Mutations in a minibinder against RimI

The target is the ribosomal protein S18 acetylase RimI from Bacillota.

Target sequence: MRVIEKATAKDKDDVLKLYKAQLGREYCPWNEYYPTMEEIDFDLSRDALLVMREDGKIIAAISIDDDDSVNNLECWTDELQPGGELSRLAVSPDCQGKGFAKAMIEKGLEELKNRSYKSLHFLVNRNNLKALKCYSAFPFNKVGECELYEQPMLCYEMEL

Starting binder sequence: DEEEEVRKIIRALEYKARRGSRKVSRETILKLLRKLFTLLEKAGSDAEDILDEFSEKISNSGDYDFRKMFRKVKRR

Structure prediction before any mutation:
């Protein structure tokens, strides 16, 4: 049985393991110092961590984030504010190519609508062609570019 | 290598510092600064110059005083 749901505190260790399983993947800037339990705790305090569970195992996660460095970028469309951010999308390395990233994004979009955001915004490394192909299934609009976290980022937005 | 590890820590500091004290604890920032200082001291690098550049990069995006925090770490 596969379900996407909000994580709870009992899921913290498993989510951290999922994040650490991403280390070393192409265009993954994560390392042993970020993300950590601190990001997980922040997301949980806002009920903002969504997980895909299959047979009791967490195989994917996505967060509704609140990062002022991203929220305050000038490229976001004024008429579409407030915008919500999806971040820290992770899919188990053993579960690639099964449409789970798309499913997590769809559930995140639903949650942003439930929170009354007018738009989604997020950043993606311009060289991450696999992620860009996944995102091409959605009507996302490229509205800018920036450099954050030592990465060349594209800024995507979508009206909700 | 040590340069790569330094870059990882600096990237993590940027992620966490830009989120601000409302979202990331001062203890977390200090812990990362301690690790960075240890690596730079081991490598014989001028840690203060590197942290000065980092502090300027993010000074307008957070509420941390990195020069003050680094001085506390350095005295250890």
């Amino acid at each position: 049985m596969r379900v996407i749901e909000k994580a709870t505190a009992k899921d913290k260790d498993d989510v951290l393991k999922l994040y650490k399983a991403q280390l070393g993947r192409e265009y993954c800037p994560w390392n042993e110092y970020y993300p950590t339990m601190e990001e997980i705790d922040f997301d949980l305090s806002r009920d903002a961590l969504l997980v895909m569970r299959e047979d009791g195992k967490i195989i994917a996660a996505i967060s509704i984030d609140d990062d002022d460095s991203v929220n305050n970028l000038e490229c976001w469309t004024d008429e579409l504010q407030p915008g919500g951010e999806l971040s820290r999308l992770a899919v188990s390395p053993d579960c690639q190519g099964k449409g789970f990233a798309k499913a997590m994004i769809e559930k995140g979009l639903e949650e942003l609508k439930n929170r009354s955001y007018k738009s989604l915004h997020f950043l993606v490394n311009r060289n991450n062609l696999k992620a860009l192909k996944c995102y091409s299934a959605f009507p996302f609009n490229k509205v800018g570019e920036c450099e954050l976290y030592e990465q060349p980022m594209l800024c995507y937005e979508m009206e909700l | 290598d040590e340069e790569e590890e330094v870059r990882k820590i600096i990237r993590a500091l940027e992620y966490k510092a830009r989120r601000g004290s409302r979202k990331v604890s001062r203890e977390t920032i200090l812990k990362l600064l301690r690790k960075l200082f240890t690596l730079l001291e081991k490598a014989g690098s001028d840690a203060e110059d590197i942290l000065d550049e980092f502090s300027e990069k993010i000074s307008n995006s957070g509420d941390y005083d990195f020069r003050k925090m680094f001085r506390k770490v350095k005295r250890r």

All structures and outcomes described here are computed predictions, and none has been checked by experiment.

Round 1. Arg19Gln is predicted to improve binding and becomes the parent. On binder helix 1, Arg19 forms a salt bridge with target Asp65 but lies near the like-charged target Arg88. Gln19 instead hydrogen-bonds to target Glu39. A neutral residue may suit this mixed-charge patch, although binder Lys23 inherits both the salt bridge and the unfavorable neighbor.

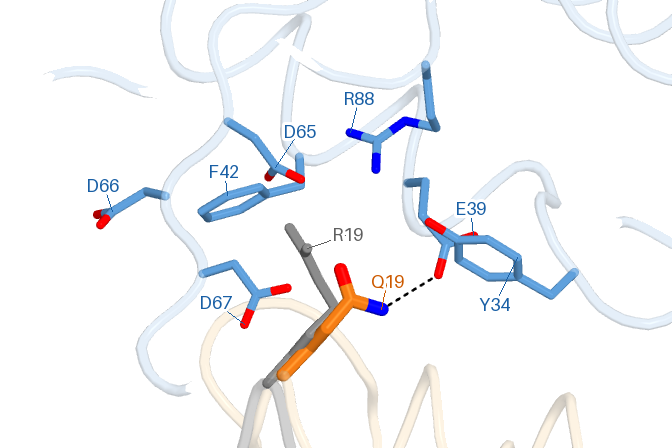
Arg19Gln near target Glu39, Asp65 and Arg88, with the old side chain gray, the new one orange and target residues blue. These views use one predicted model apiece and draw its polar contacts as dashes; the text follows the consensus of the predictions, so the two can differ.

Round 2. Tyr15Phe is predicted to be neutral, and the parent stays. Tyr15, on helix 1, packs against target Pro29, Tyr34 and Tyr149. Phenylalanine keeps these contacts and adds target Trp30, suggesting that the hydroxyl contributes little in this parent.

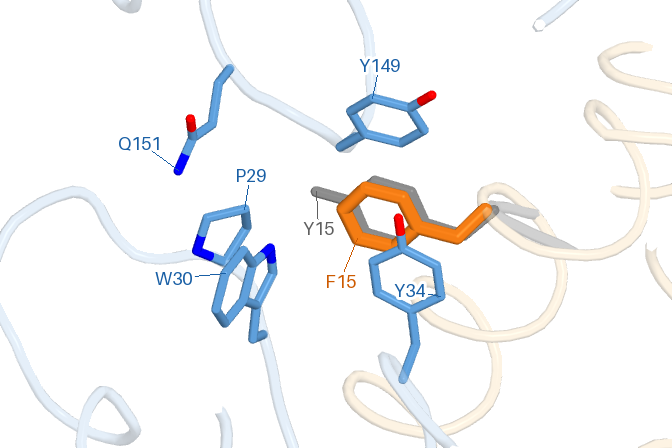
Tyr15Phe with target Pro29, Trp30, Tyr34 and Tyr149.

Round 3. Lys16His with Lys57His scores level with the parent and is not kept. His16, on helix 1, gives up lysine's salt bridges to target Glu38 and Glu39 and its hydrogen bond to Thr36, but still touches target Tyr34 and bonds to the Tyr33 backbone. His57, on helix 3, loses a salt bridge to target Glu150. The new bond may compensate, or these ion pairs may be worth little.

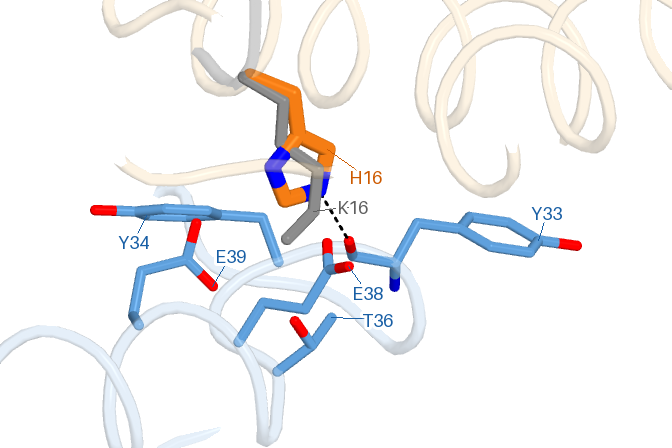
Lys16His with target Tyr33, Tyr34, Thr36, Glu38 and Glu39.

Round 4. Glu5Arg, Tyr15Phe and Lys16Tyr together are predicted to impair binding severely and are discarded. The model cannot place this variant reliably. In the parent, Glu5 on helix 1 hydrogen-bonds to target Tyr33, and Lys16 engages the target's acidic helix. Since Tyr15Phe alone is tolerated, suspicion falls on the other two mutations or on the combination.

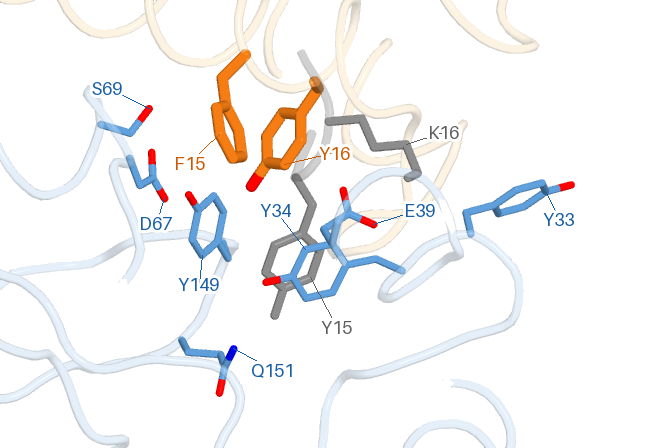
Lys16Tyr and Tyr15Phe with target Tyr33, Tyr34, Glu39 and Tyr149.

Round 5. With Glu5Asp, Glu14Leu and Leu32Tyr, predicted affinity is much lower, so the parent stands. No dependable pose emerges. In the parent, Glu5 and Leu32 (helix 2) both pack on target Tyr33, while Glu14 (helix 1) rests on target Tyr149. Shortening one neighbor of Tyr33 and enlarging another could spoil its fit, but the mutations are not tested separately.

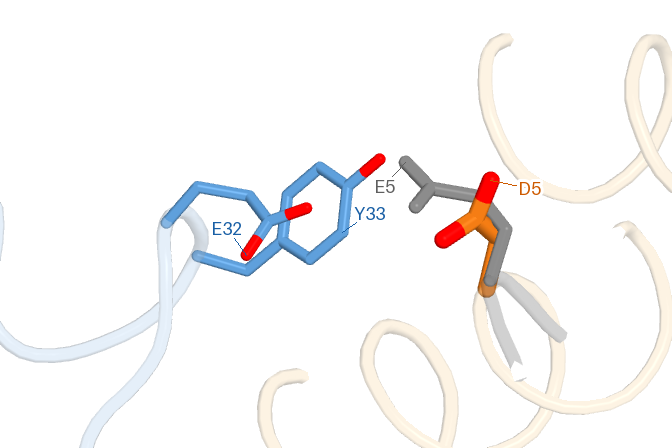
Glu5Asp beside target Glu32 and Tyr33.

Round 6. Ala12Leu with Tyr15Met leaves predicted binding about the same and is not adopted. Leu12, on helix 1, packs on target Tyr33 as alanine does. Met15 keeps target Tyr34 and Tyr149, adding a backbone hydrogen bond to the latter, but leaves Pro29. Binder Lys8 loses target Asn31, while binder residues 18 and 19 gain backbone bonds to target Ser69 and Asp68. Losses at one end of the helix may balance gains at the other.

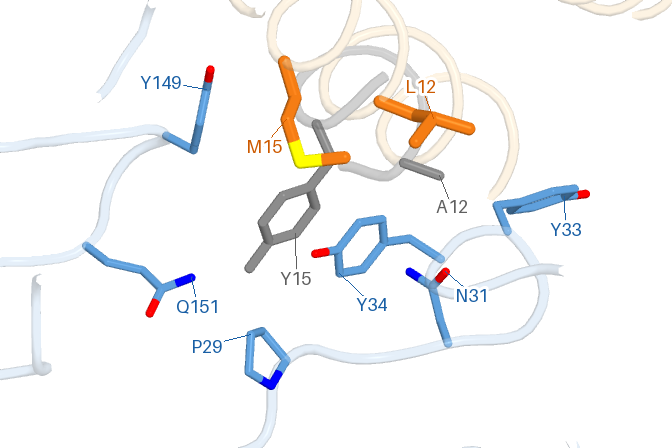
Tyr15Met and Ala12Leu with target Pro29, Tyr33, Tyr34 and Tyr149.

Round 7. Lys16Thr with Lys57Phe is less likely to bind, by the model, and is dropped. Its pose is uncertain. Both lysines' salt bridges are necessarily lost, but round 3 tolerates that, so charge alone is an unlikely explanation. The β-branched threonine may suit helix 1 poorly, or phenylalanine may be unwelcome near target Glu150.

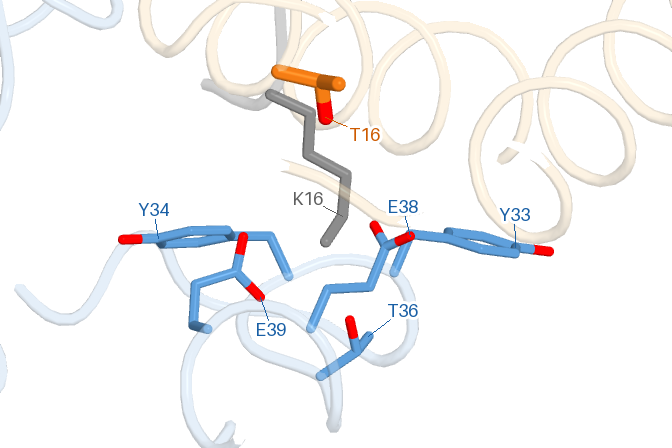
Lys16Thr, laid onto the parent's pose, with target Tyr34, Thr36, Glu38 and Glu39.

Round 8. Lys23Gln makes no clear difference to predicted affinity, and the parent is retained. In the loop after helix 1, Gln23 still packs on target Phe42 but sheds both the attraction to target Asp65 and the repulsion from Arg88, which may cancel. Binder Gln19 also loses its bond to target Glu39.

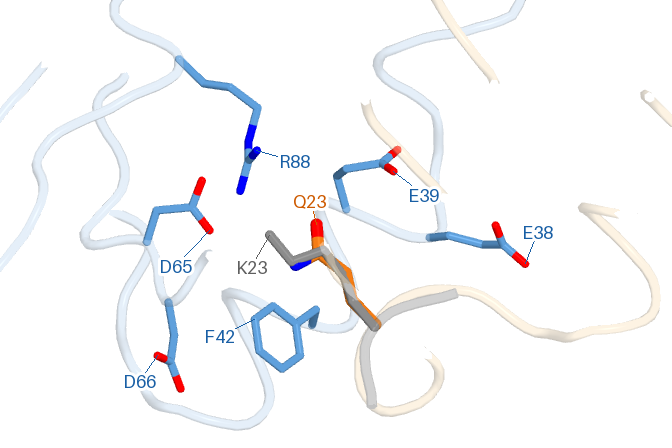
Lys23Gln with target Phe42, Asp65 and Arg88.

Round 9. Arg18Ser with Lys23Gly scores above the parent and replaces it. Arg18, late in helix 1, packs on target Ser69 and Leu148. Ser18 keeps Ser69, hydrogen-bonds to target Asp67 and pairs its backbone with that of Asp68. Gly23 only grazes the target, while binder Gln19 and Val24 now pack on target Phe42 and Glu38, respectively. Removing two long side chains plausibly lets this segment settle closer.

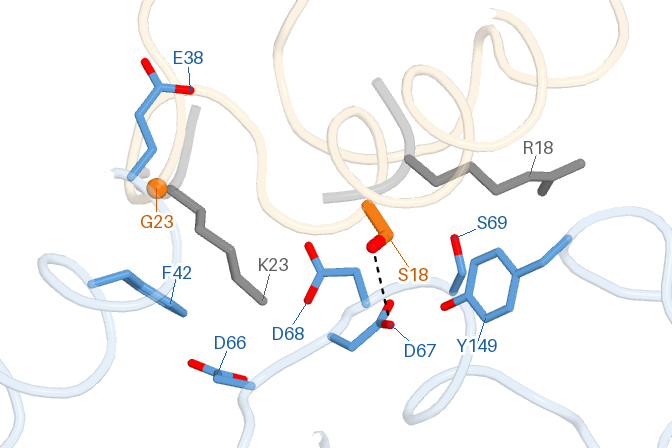
Arg18Ser and Lys23Gly with target Glu38, Phe42, Asp67, Asp68 and Ser69.

Round 10. Arg11Gln with Ala12Val is predicted to be strongly deleterious and is rejected. Arg11, on helix 1, hydrogen-bonds to the backbone of target Pro29, whereas Gln11 lies against target Tyr149 and Glu150. Val12 touches target Tyr34 as well as Tyr33. Despite new contacts elsewhere, binder Lys8 loses its bonds to target Asn31 and Glu32, and binder Glu5 stops packing on Tyr33. The start of the helix appears to be displaced.

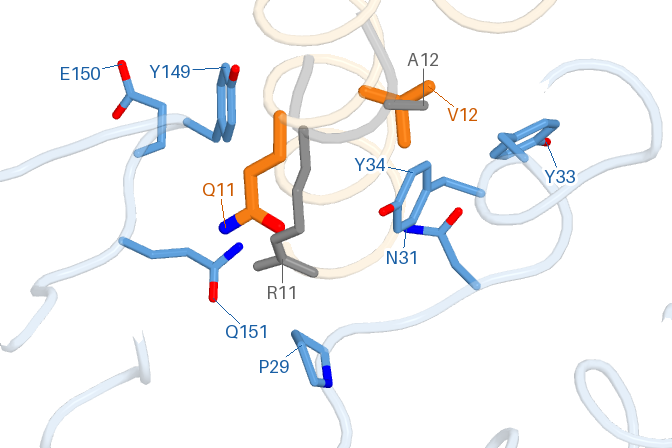
Arg11Gln and Ala12Val with target Pro29, Tyr33, Tyr34, Tyr149 and Glu150.

Round 11. For Ile10Gln with Gln19Met, the predicted effect is neutral, and neither is carried forward. Position 10, on helix 1, has almost no target contact in either form. Met19 packs on target Glu39 as well as Phe42, while binder Ser18 loses contact with target Asp68 and Ser69. Position 19 seems to accept either uncharged side chain.

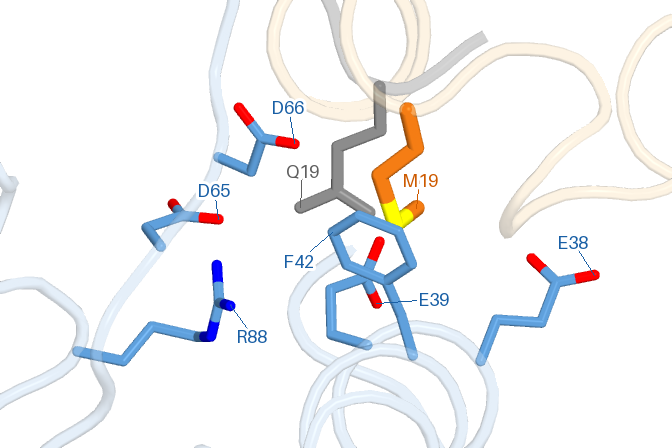
Gln19Met with target Glu39, Phe42 and Asp65.

Round 12. Tyr15Glu with Ser18Arg scores far below the parent and is set aside. The model finds no convincing arrangement for the complex. Glutamate puts a charge where Tyr15 packs on target Tyr34 and Tyr149 and hydrogen-bonds to Gln151, while arginine restores bulk beside target Asp67. Earlier parents accommodate Arg18, so Glu15 is the likelier cause, though it is not isolated.

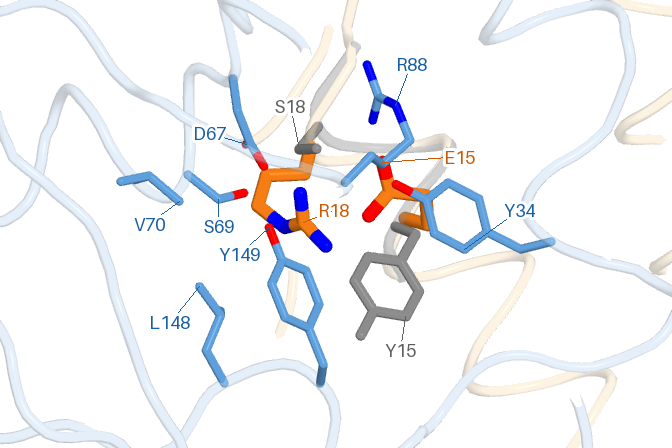
Ser18Arg and Tyr15Glu, laid onto the parent's pose, with target Tyr34, Asp67, Ser69 and Tyr149.

Round 13. Lys8Leu, Val24Lys and Lys35Tyr make the design much less likely to bind, by the model, and the parent is unchanged. The variant's position on the target is unresolved. In the parent, Lys8 (helix 1) contacts target Asn31 and Tyr33 and forms a salt bridge with Glu32, which leucine cannot make. Val24 packs on target Glu38, and Lys35 (helix 2) on target Tyr33. Any of the mutations could be responsible.

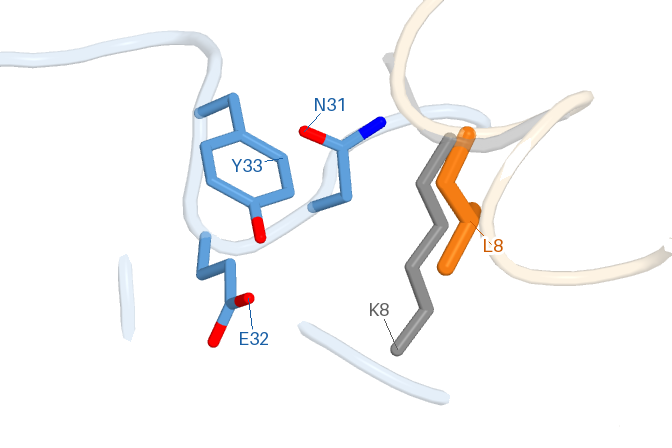
Lys8Leu with target Asn31, Glu32 and Tyr33.

Round 14. Lys8Thr with Ser61Asp is predicted to impair binding sharply and is not kept. The pose is again unreliable. Threonine lacks lysine's reach and charge, and Asp61 replaces a loop serine that hydrogen-bonds to target Ser69, bringing negative charge near an acidic stretch. Together with round 13, this suggests that Lys8 matters, without proving it.

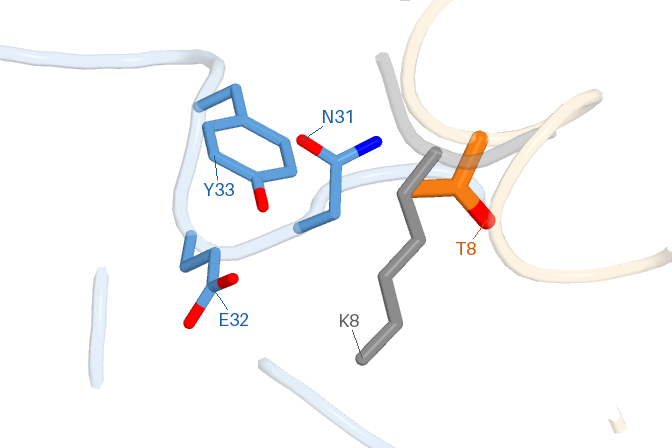
Lys8Thr with target Asn31, Glu32 and Tyr33.

Round 15. Arg11Gln with Glu14Met is predicted to be beneficial, giving a new parent. Gln11 still packs on target Pro29 but loses the bond to its backbone. Glu14 lies on target Tyr149 near the like-charged Glu150; Met14 packs on both, presumably relieving repulsion. Binder Ser18 gains a hydrogen bond to Tyr149. Because Gln11 is accommodated here, the predicted loss in round 10 more probably reflects Val12 or that particular pairing.

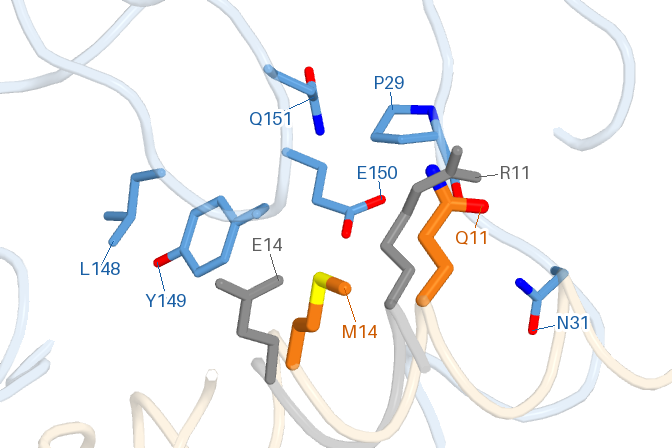
Arg11Gln and Glu14Met with target Pro29, Tyr149 and Glu150.

Round 16. Tyr15Phe with Lys57Tyr gives a much lower predicted affinity, and the parent is kept. Phe15 retains target Pro29 and Tyr34 but loses Tyr149 and the hydrogen bond to Gln151, a bond absent from the parent of round 2. Tyr57 abandons target Glu150, and binder Ser18 also leaves Tyr149. This side of the interface appears to loosen, through either mutation or both.

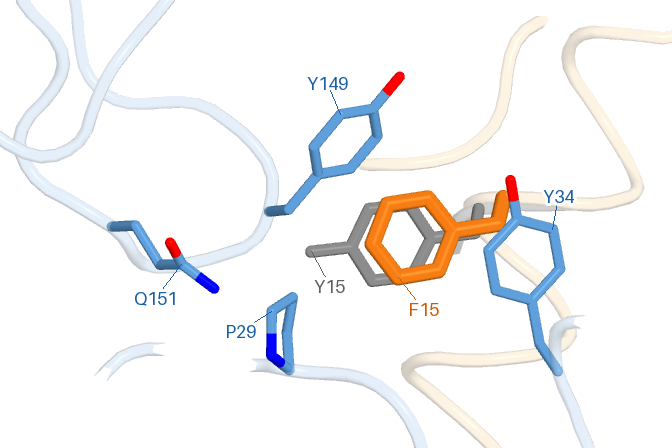
Tyr15Phe with target Pro29, Tyr34, Tyr149 and Gln151.

Round 17. Ser21Pro, Ser61Tyr and Lys72Glu together are predicted to improve binding and are carried forward. Where Ser61 only brushes target Ser69, Tyr61 packs on target Leu148 and hydrogen-bonds to the Tyr149 backbone. Pro21, in the loop after helix 1, lightly touches target Asp68, and binder Gln19 gains a backbone bond to that residue. Glu72, on helix 4, has no lasting target contact. Tyr61 offers the most direct explanation, although Pro21 may help by stiffening its loop.

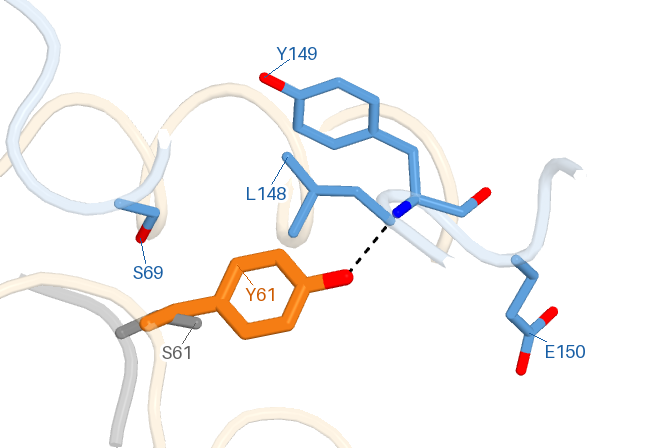
Ser61Tyr with target Ser69, Leu148, Tyr149 and Glu150.

The design from round 17 is the best overall. It scores far above the start and has a confidently predicted interface. It carries Arg11Gln, Glu14Met, Arg18Ser, Arg19Gln, Ser21Pro, Lys23Gly, Ser61Tyr and Lys72Glu.

Final binder sequence: DEEEEVRKIIQALMYKASQGPRGVSRETILKLLRKLFTLLEKAGSDAEDILDEFSEKISNYGDYDFRKMFREVKRR

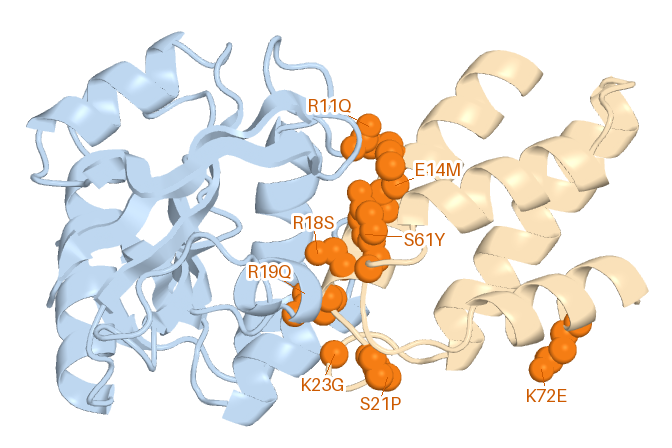
The final complex, with the target pale blue, the binder pale orange and side chains that differ from the start as orange spheres.

The predictions favor a binder whose first helix spans the target's exposed tyrosines. Binder Glu5, Lys8, Ile9, Ala12, Leu32 and Lys35 surround target Tyr33, with Lys8 also pairing with target Glu32. Position 15 suits a large, uncharged side chain against target Tyr34 and Tyr149, preferably tyrosine, which can bond to Gln151. Around target residues 148–150, the favored set is a neutral Gln11 and Met14, a positive Lys57 and an aromatic Tyr61.

Along target residues 65–69, the model prefers a small polar residue at binder position 18 and an uncharged one at 19, accompanied by Gly23, with Arg22 supplying salt bridges. Binder Lys16, Val24, Ser25 and Thr28 meet the target's acidic helix at Glu38 and Glu39.

The predictions argue against like charges near target Arg88 or Glu150, a negative charge at binder position 15, replacing Lys8, β-branched residues at 12 or 16, and phenylalanine or tyrosine at 57. Most of these cautions rest on combined mutations, so their individual weights remain uncertain.